# Reworking a minibinder against a Planctomycetales FeoA-like domain, mutation by mutation

The target is a ferrous iron transporter FeoA-like domain-containing protein from Planctomycetales. The binder is a 63-residue minibinder.

Target sequence: MVTQSRHFADLPPANPVLLTDVSAGVMARVTEIAGHCEDALRLKALGVCSGRTVQVAAAGDPLIVRVAGARVGVSARLAQQVSVVPQLAPPAAAR
Starting binder sequence: SPDHHWLVRVRVQGRVYLFIEDTRADGERALAALRRRLREDGVPLGDLRAEIRRITSEALAAQ

In silico complex, binder last:
């Protein structure tokens, strides 16, 4: 559950969403990874961990995410475990 | 929980794609799906190199 509504008035659109809900081309910062430790371990090994900035290169299943100099495939199931804050500054690579 | 996984690494057109799957068959399916998506996007595949390699859960955790 995201609790973003408490800060709508003064913040850019920074409320956490699921990685599955991020549009292609958008940069986002990972805030939380839910679920079992095996899922979190797999995501971390791909470079997807809290504090990391990722970019959705292609939506779908699998989601293709640019992170740490590589494009990693993240199943829709795993992507539903990842909460991110989209970065609304213009992403250079997404254009 | 398996004691190993399968790392898929694909290099094509200067890009690196990584997948980690539970079985080699799932790794092969991930590679096939990637090839299909890249072809649909018009990416030339002639320089594609792929490796599907077993990785232990211990080695995975060390990343």
């Amino acid at each position: 559950m995201v609790t973003q509504s408490r800060h709508f008035a003064d913040l850019p659109p920074a409320n956490p969403v699921l990685l599955t809900d991020v549009s292609a081309g958008v940069m986002a910062r990972v805030t939380e990874i839910a679920g079992h430790c095996e899922d979190a371990l797999r995501l971390k090994a791909l470079g997807v961990c809290s504090g990391r900035t990722v970019q959705v290169a292609a939506a779908g299943d699998p989601l293709i995410v640019r992170v740490a100099g590589a494009r990693v495939g993240v199943s829709a199931r795993l992507a539903q475990q990842v909460s991110v804050v989209p970065q609304l500054a213009p992403p250079a690579a997404a254009r | 929980s398996p004691d190993h996984h399968w790392l898929v690494r694909v290099r094509v057109q200067g890009r690196v794609y990584l997948f980690i799957e539970d079985t080699r068959a799932d790794g092969e399916r991930a590679l096939a799906a990637l090839r299909r998506r890249l072809r649909e996007d018009g990416v030339p595949l002639g320089d594609l190199r792929a490796e599907i390699r077993r990785i232990t859960s211990e080695a995975l955790a060390a990343q």

The structures and the binding outcomes here all come from a structure prediction model; nothing was measured in a lab.

The target site has two characters. One is greasy: Leu41, Ala45 and Leu46 on helices, Ile64, Ala70 and Val72 on strands, and Pro62 in a loop. The other is charged, and mostly positive: Arg42, Lys44, Arg71 and Arg77, with Glu38 as the lone acid.

In the starting model, the binder's second strand (residues 15 to 20) does much of the work, sharing backbone hydrogen bonds with target Arg71 and Gly73. Binder Asp22 forms a salt bridge with target Arg42, and the second helix covers target Leu41 and Ala45. Each variant below is compared with the running best at that point.

## Arg15Phe/Ile20Met/Arg37Glu

The interaction made by the Arg15Phe/Ile20Met/Arg37Glu variant is predicted to lose strength against the running best, here the starting design. Before the change, strand residue Arg15 lies against target Arg71 despite their matching charges, Ile20 touches target Arg42 and Leu46, and helix residue Arg37 hydrogen-bonds to the backbone of target Pro62. The model gives no reliable placement for the replacements, so the contacts don't say which one hurts. None is carried forward.

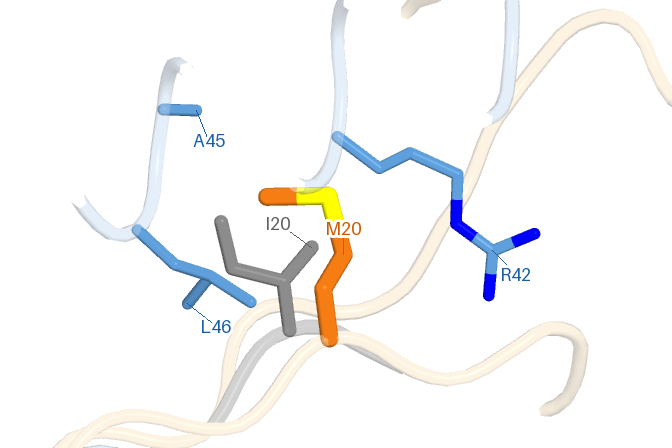
Close-up of Ile20Met near target Arg42, Ala45 and Leu46, with the old side chain in gray, the new one in orange and the target in blue. In every panel, a dashed line is a polar contact in that particular model; some don't hold up in repeat predictions, and the text doesn't count them.

## Arg15Gln/Ile20Pro/Arg37Tyr

The modeled complex suggests that Arg15Gln/Ile20Pro/Arg37Tyr, versus the running best, tightens binding to the target by a large margin. Gln15 still lies against target Arg71 and now hydrogen-bonds to it, probably helped by losing the like charge. Pro20 keeps target Leu46 but gives up Arg42. Tyr37 trades its bond to Pro62 for contact with target Ala58 and Ile64. Asp22 also gains a salt bridge with target Arg77, while Ser1 loses its hydrogen bond to Glu38. The three mutations arrive together, so the credit is shared. All three are carried forward.

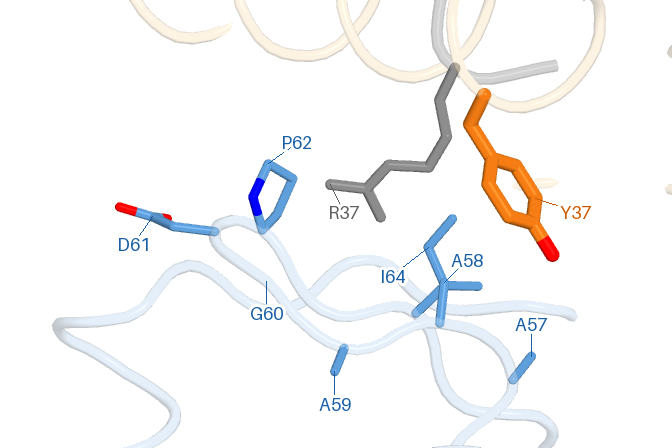
Close-up of Arg37Tyr near target Ala58, Pro62 and Ile64.

## His5Phe/Ala61Leu

Put simply, His5Phe/Ala61Leu is predicted to make this binder stick to the target more tightly. On the first strand, His5 hydrogen-bonds to target Glu38 and also touches Arg42; Phe5 drops Glu38 and keeps Arg42. On the second helix, Ala61 only grazes target Ala45, whereas Leu61 covers it properly, as a larger greasy side chain plausibly would. Nearby, Ser57 picks up target Leu41 and a hydrogen bond to the backbone of Arg42. Both mutations join the running best.

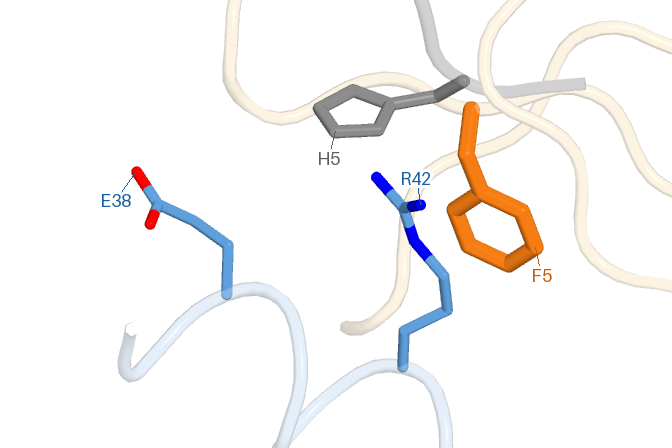
Close-up of His5Phe near target Glu38 and Arg42.

## Leu18Glu/Ser57Val

The thing to know about Leu18Glu/Ser57Val is that it is predicted to weaken the interaction with the target severely. Leu18, mid-strand, rests on target Leu46 while its backbone bonds to the backbones of Arg71 and Gly73. Ser57, on the second helix, touches target Leu41 and bonds to the backbone of Arg42. No trustworthy pose emerges for the variant. A likely factor is the charge Glu18 brings to a greasy contact, though Ser57Val may contribute. The running best stands.

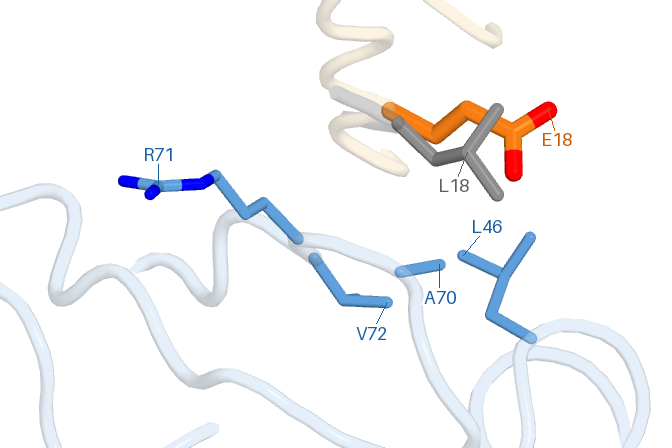
Close-up of Leu18Glu near target Leu46, Ala70, Arg71 and Val72.

## Phe5Leu/Phe19Tyr

Swap in Phe5Leu/Phe19Tyr and the binder ends up, by prediction, a much weaker binder. Phe5 lies against target Arg42, and strand residue Phe19 sits on target Pro62, Ile64 and Gly73. Leu5 lacks the aromatic ring, and Tyr19 adds a polar hydroxyl in a largely greasy spot; either could matter. The model places neither with confidence, so the blame can't be divided. Both are dropped.

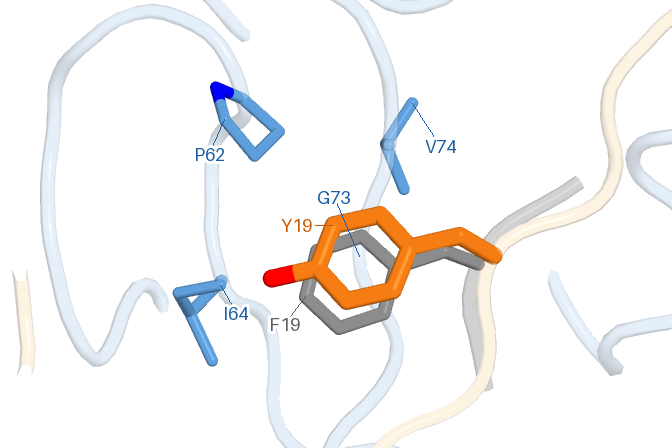
Close-up of Phe19Tyr near target Pro62, Ile64, Gly73 and Val74.

## His4Ile/Val16Thr/Leu18Glu

The interaction made by the His4Ile/Val16Thr/Leu18Glu variant is predicted to lose a great deal of strength against the running best. Loop residue His4 merely brushes target Arg42. Val16 covers target Ala70 and shares a backbone hydrogen bond with Arg71. Leu18 has the greasy contact with Leu46 described above, and Glu18 is again a plausible culprit because of its charge. With the new pose unresolved, that remains an inference. Nothing is kept.

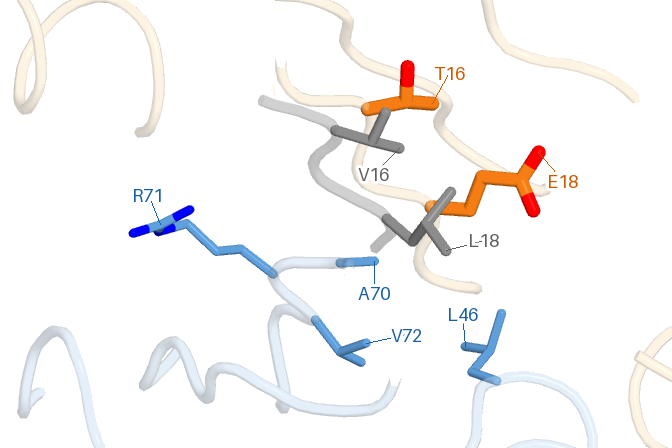
Close-up of Leu18Glu and Val16Thr near target Leu46, Ala70, Arg71 and Val72, with the variant laid onto the earlier design's pose.

## Asp22Trp/Leu60Met

The modeled complex suggests that Asp22Trp/Leu60Met, versus the running best, loosens binding to the target dramatically. Loop residue Asp22 forms salt bridges with target Arg42 and Arg77, and helix residue Leu60 rests on Ala45 and Leu46. Trp22 cannot replace the negative charge, which probably matters beside two arginines. Leu60Met stays greasy and looks milder on paper, but it isn't tested alone. The model finds no dependable pose, and the running best is unchanged.

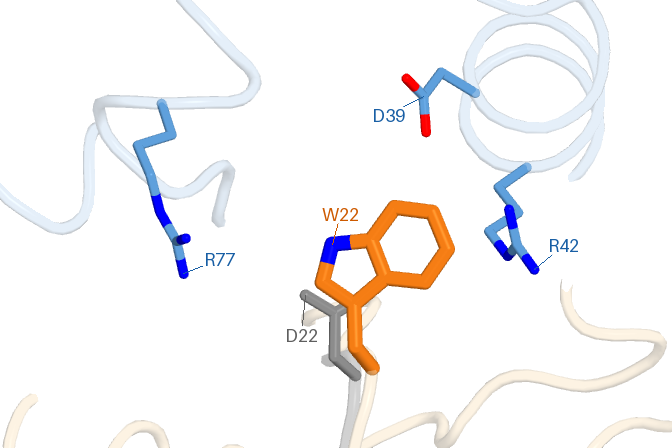
Close-up of Asp22Trp near target Asp39, Arg42 and Arg77.

## Val16Thr/Gly46Asp

Put simply, Val16Thr/Gly46Asp is predicted to make this binder stick to the target about as before. Thr16 keeps the backbone hydrogen bond with target Arg71 but loses Val16's contact with Ala70. Threonine is close to valine in size, which may be why the strand tolerates it. Residue 46 sits in a loop with no steady target contact, before or after. With no gain to bank, neither mutation is carried forward.

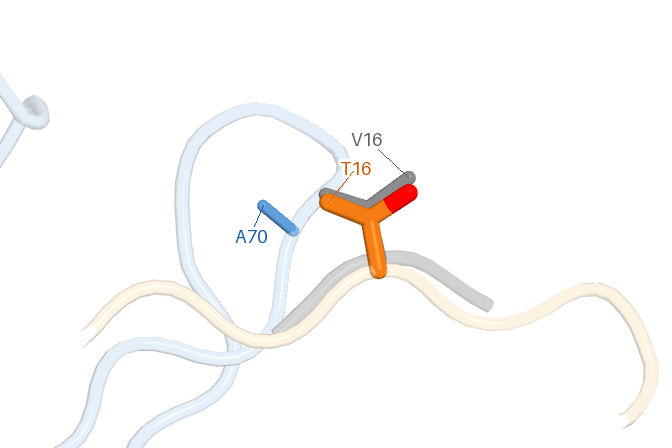
Close-up of Val16Thr near target Ala70.

## Phe5Gln/Ser57Lys

The thing to know about Phe5Gln/Ser57Lys is that it is predicted to weaken the interaction with the target heavily. Phe5 covers target Arg42; Ser57 touches Leu41 and bonds to the backbone of Arg42. Gln5 gives up the aromatic surface, and Lys57 puts a positive charge in an already positive neighborhood. Either is a reasonable suspect, but the pose is too uncertain to choose. The running best keeps Phe5 and Ser57.

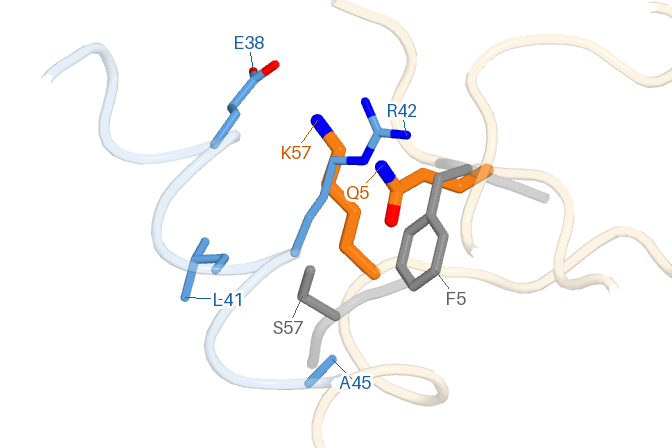
Close-up of Ser57Lys and Phe5Gln near target Glu38, Leu41, Arg42 and Ala45.

## Gln15Met/Pro20Leu

Swap in Gln15Met/Pro20Leu and the binder is predicted to end up far weaker. Met15 still touches target Arg71 but cannot replace Gln15's side-chain hydrogen bond. Leu20 keeps target Arg42 and Leu46, and its backbone even gains a hydrogen bond to Arg42. Elsewhere, Leu7 and Leu18 both lose Leu46, and Asp22 loses its salt bridge with Arg77. Those losses fit the direction, but don't show which mutation causes them. Gln15 and Pro20 stay.

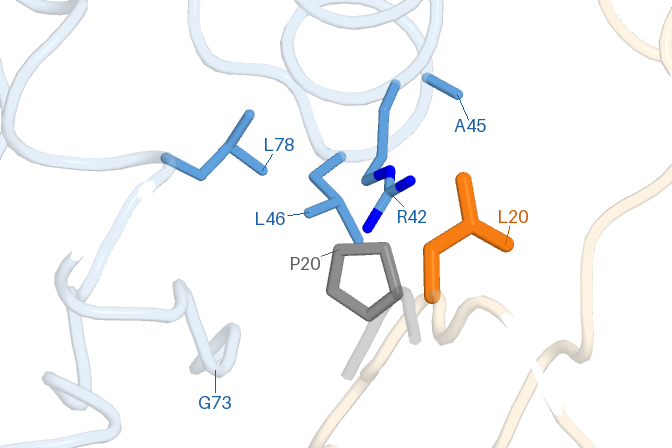
Close-up of Pro20Leu near target Arg42, Ala45, Leu46, Gly73 and Leu78.

## Tyr17Trp/Arg54Tyr

The interaction made by the Tyr17Trp/Arg54Tyr variant is predicted to gain strength over the running best. Strand residue Trp17 touches the same target residues as Tyr17, Ile64 and Arg71, and its larger aromatic surface may help. Position 54, on the third strand, has no steady target contact either way. Asp3 gains a salt bridge with target Arg42 and Leu18 regains Val72, while Asp22 loses Arg77 and Tyr37 loses Ala58. The contacts don't settle which mutation matters more. Both are carried forward.

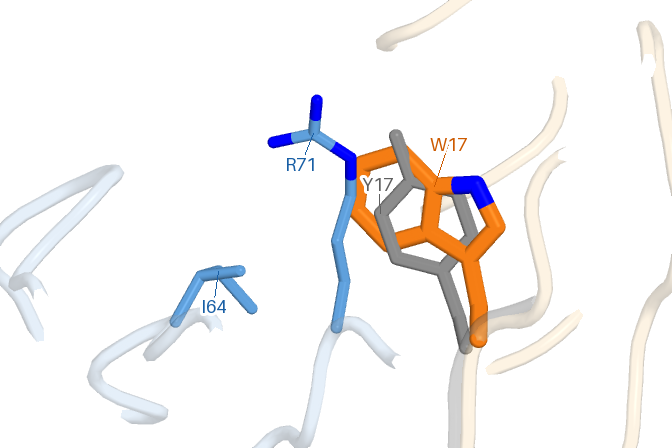
Close-up of Tyr17Trp near target Ile64 and Arg71.

## Gln15Arg/Phe19Leu

The modeled complex suggests that Gln15Arg/Phe19Leu, versus the running best, loosens binding to the target by a wide margin. Gln15 only lightly meets target Arg71 in this running best; Arg15 presses against it with a matching positive charge. Leu19 loses Pro62 and just skims Ile64 and Gly73, as a smaller side chain without a ring might. Asp3 also loses its salt bridge with Arg42. Both changes look unhelpful, but their shares can't be separated. Neither is kept.

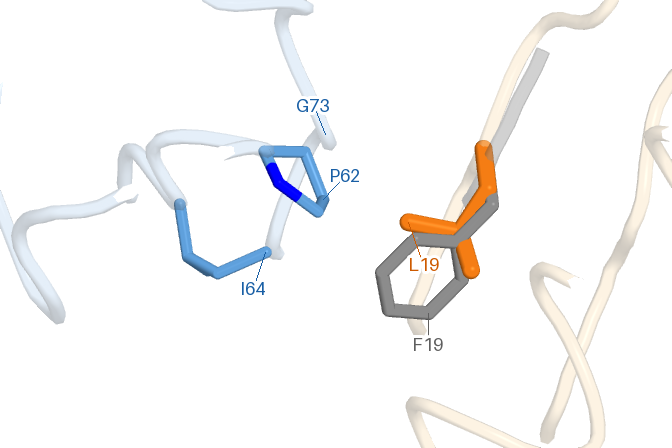
Close-up of Phe19Leu near target Pro62, Ile64 and Gly73.

## Phe5His/Leu61Ala

Put simply, Phe5His/Leu61Ala is predicted to make this binder stick to the target much less tightly. It puts the starting residues back at both positions. Phe5 lies on target Arg42, and Leu61 now reaches Leu41, Lys44 and Ala45. Ala61 is much smaller, so lost greasy surface is a likely part of the cost. The variant has no firm pose to confirm that. Phe5 and Leu61 remain.

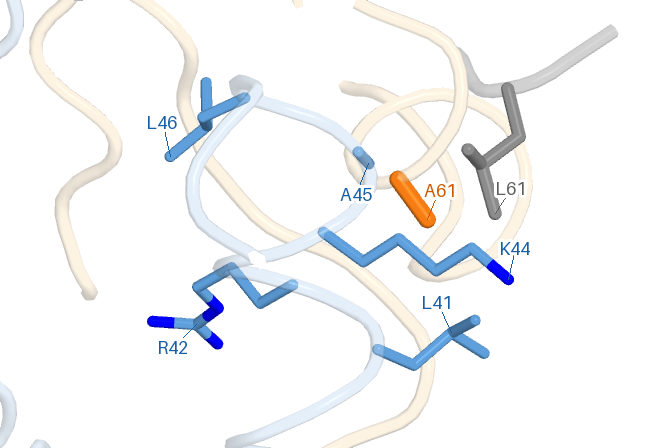
Close-up of Leu61Ala near target Leu41, Arg42, Lys44, Ala45 and Leu46, with the variant laid onto the earlier design's pose.

## Asp3Glu/Leu18Gly

The thing to know about Asp3Glu/Leu18Gly is that it is predicted to weaken the interaction with the target drastically. Loop residue Asp3 has a salt bridge with target Arg42 and lies close to Glu38, a like charge. Leu18 touches Leu46, Ala70 and Val72. Glu3 keeps the charge, while Gly18 removes a whole greasy side chain, which makes it the likelier problem. The unresolved pose leaves this open. The running best is unchanged.

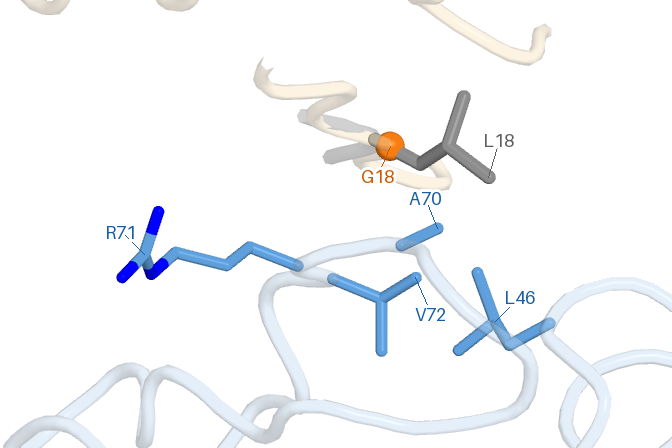
Close-up of Leu18Gly near target Leu46, Ala70, Arg71 and Val72.

## Phe5Arg/Phe19Glu/Glu58Asp

Swap in Phe5Arg/Phe19Glu/Glu58Asp and the binder is predicted to end up much weaker. Arg5 would put a positive charge where Phe5 covers target Arg42, and Glu19 would put a negative one where Phe19 covers Pro62, Ile64 and Gly73. Both look poorly matched to their surroundings. Helix residue Glu58 only skirts target Leu41, and Asp58 keeps its charge. No reliable pose separates the three, and all are dropped.

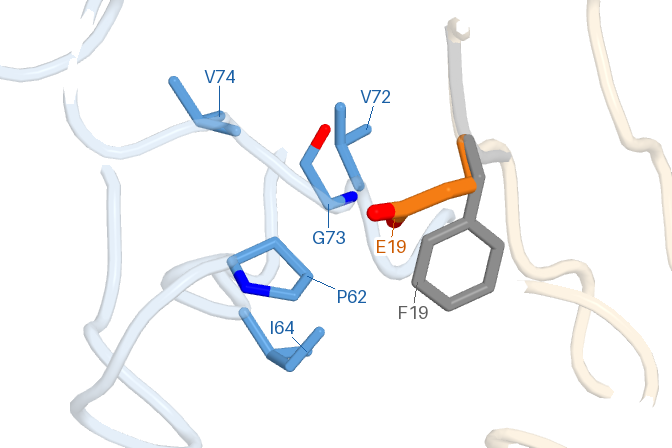
Close-up of Phe19Glu near target Pro62, Ile64, Val72, Gly73 and Val74, with the variant laid onto the earlier design's pose.

## Asp22Lys/Ser57Asn

The interaction made by the Asp22Lys/Ser57Asn variant is predicted to lose much of its strength against the running best. Asp22 has a salt bridge with target Arg42, and Lys22 reverses that charge, so repulsion probably replaces attraction. Ser57 touches target Leu41; Asn57 is larger but still polar, and its effect can't be isolated. The model commits to no pose. Asp22 and Ser57 stay.

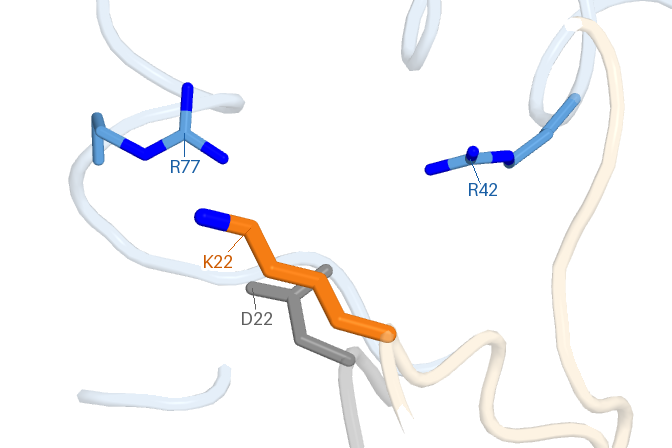
Close-up of Asp22Lys near target Arg42 and Arg77.

## Phe5Ile/Leu18Ala

The modeled complex suggests that Phe5Ile/Leu18Ala, versus the running best, loosens binding to the target markedly. Ile5 is greasy but has no aromatic ring to lay against target Arg42. Ala18 is greasy too, but probably too short to fill Leu18's place against Leu46, Ala70 and Val72. Either loss could drive the result, and the pose is too unsure to tell. The running best carries on as it was.

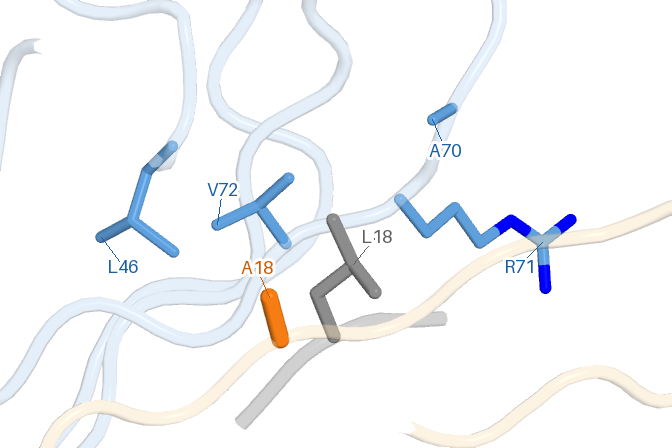
Close-up of Leu18Ala near target Leu46, Ala70, Arg71 and Val72.

## Val16Thr/Pro20Ala

Put simply, Val16Thr/Pro20Ala is predicted to make this binder stick to the target far less tightly. Yet the local contacts survive: Thr16 keeps target Ala70 and the backbone bond with Arg71, and Ala20 keeps Leu46. The visible loss is at Asp3, which gives up its salt bridge with Arg42. That hardly explains so large a drop. Since Val16Thr is roughly neutral beside Gly46Asp, Pro20Ala draws more suspicion, but no proof. Neither is kept.

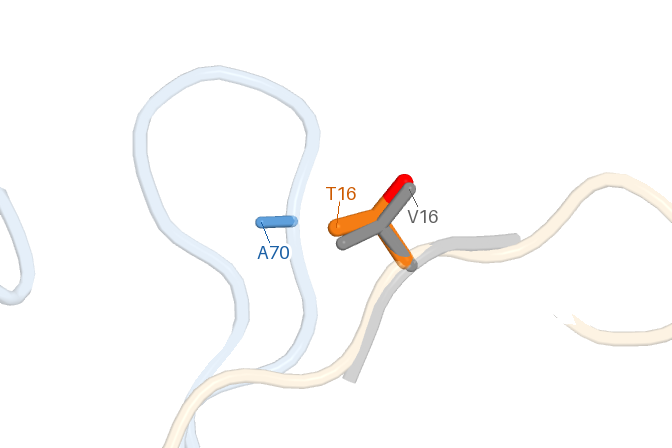
Close-up of Val16Thr near target Ala70.

## Phe5Trp/Asp22Glu

The thing to know about Phe5Trp/Asp22Glu is that it is predicted to strengthen the interaction with the target. Trp5 keeps Phe5's contact with target Arg42 and adds Leu46, plausibly thanks to its larger aromatic surface. Glu22 keeps both the negative charge and the salt bridge with Arg42. The gain belongs to the pair, though the new contact is at Trp5. Both mutations enter the running best.

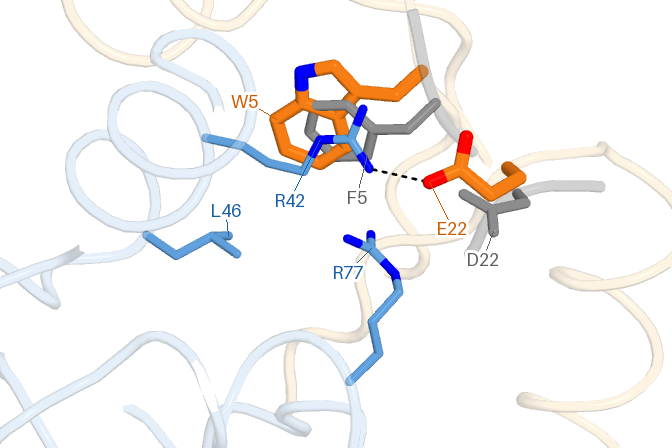
Close-up of Phe5Trp and Asp22Glu near target Arg42, Leu46 and Arg77.

## The best design overall

That last variant is the overall best, with a predicted interaction far stronger than the starting design's. It carries His5Trp, Arg15Gln, Tyr17Trp, Ile20Pro, Asp22Glu, Arg37Tyr, Arg54Tyr and Ala61Leu.

Final binder sequence: SPDHWWLVRVRVQGQVWLFPEETRADGERALAALRRYLREDGVPLGDLRAEIRYITSEALLAQ

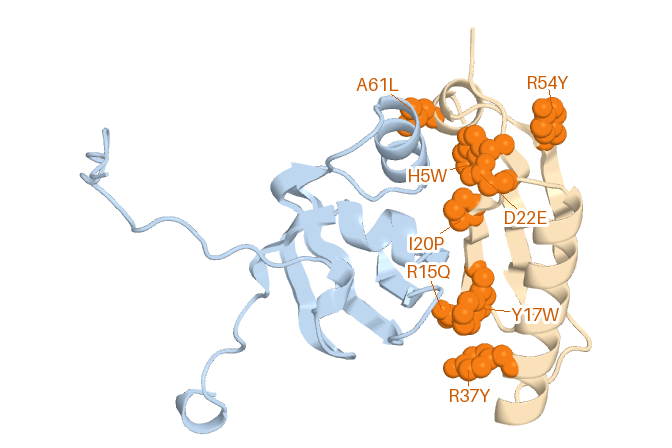
The whole final complex, with the target in pale blue, the binder in pale orange and the side chains that differ from the start as orange spheres.

## What this target wants from a binder

The predictions favor a large aromatic at binder position 5, over target Arg42 and Leu46. Phe and Trp appear in the improved designs; His, Leu, Ile, Gln and Arg all appear in weakened variants, though always with a partner mutation.

Along the second strand, they favor Leu18 against target Leu46, Ala70 and Val72, and Phe19 against Ile64 and Gly73. Avoid charge at either, and avoid trimming Leu18 to Ala or Gly. Even Tyr or Leu at 19 comes with a large predicted loss, again in company. Trp suits position 17, beside Arg71. Position 16 seems more forgiving, since Thr is neutral in one pairing.

Facing target Arg71, position 15 does best with Gln, which is polar and uncharged; Arg, Phe and Met all sit in weaker variants. Pro20 is favored over the Met, Leu and Ala tried there, for reasons the contacts don't reveal.

Near target Arg42, keep an acid at position 22: Asp and Glu both hold the salt bridge, while Trp and Lys accompany steep losses. Asp3 adds a second acid there.

On the helices, the predictions favor Leu61 over Ala for covering Leu41, Lys44 and Ala45, and Ser57 over Val, Lys or Asn. Tyr37 belongs to the improved set, but its own share is unknown. In short, match the greasy patch with full-sized greasy or aromatic side chains, meet Arg42 with acids, and don't add positive charge beside the target's arginines.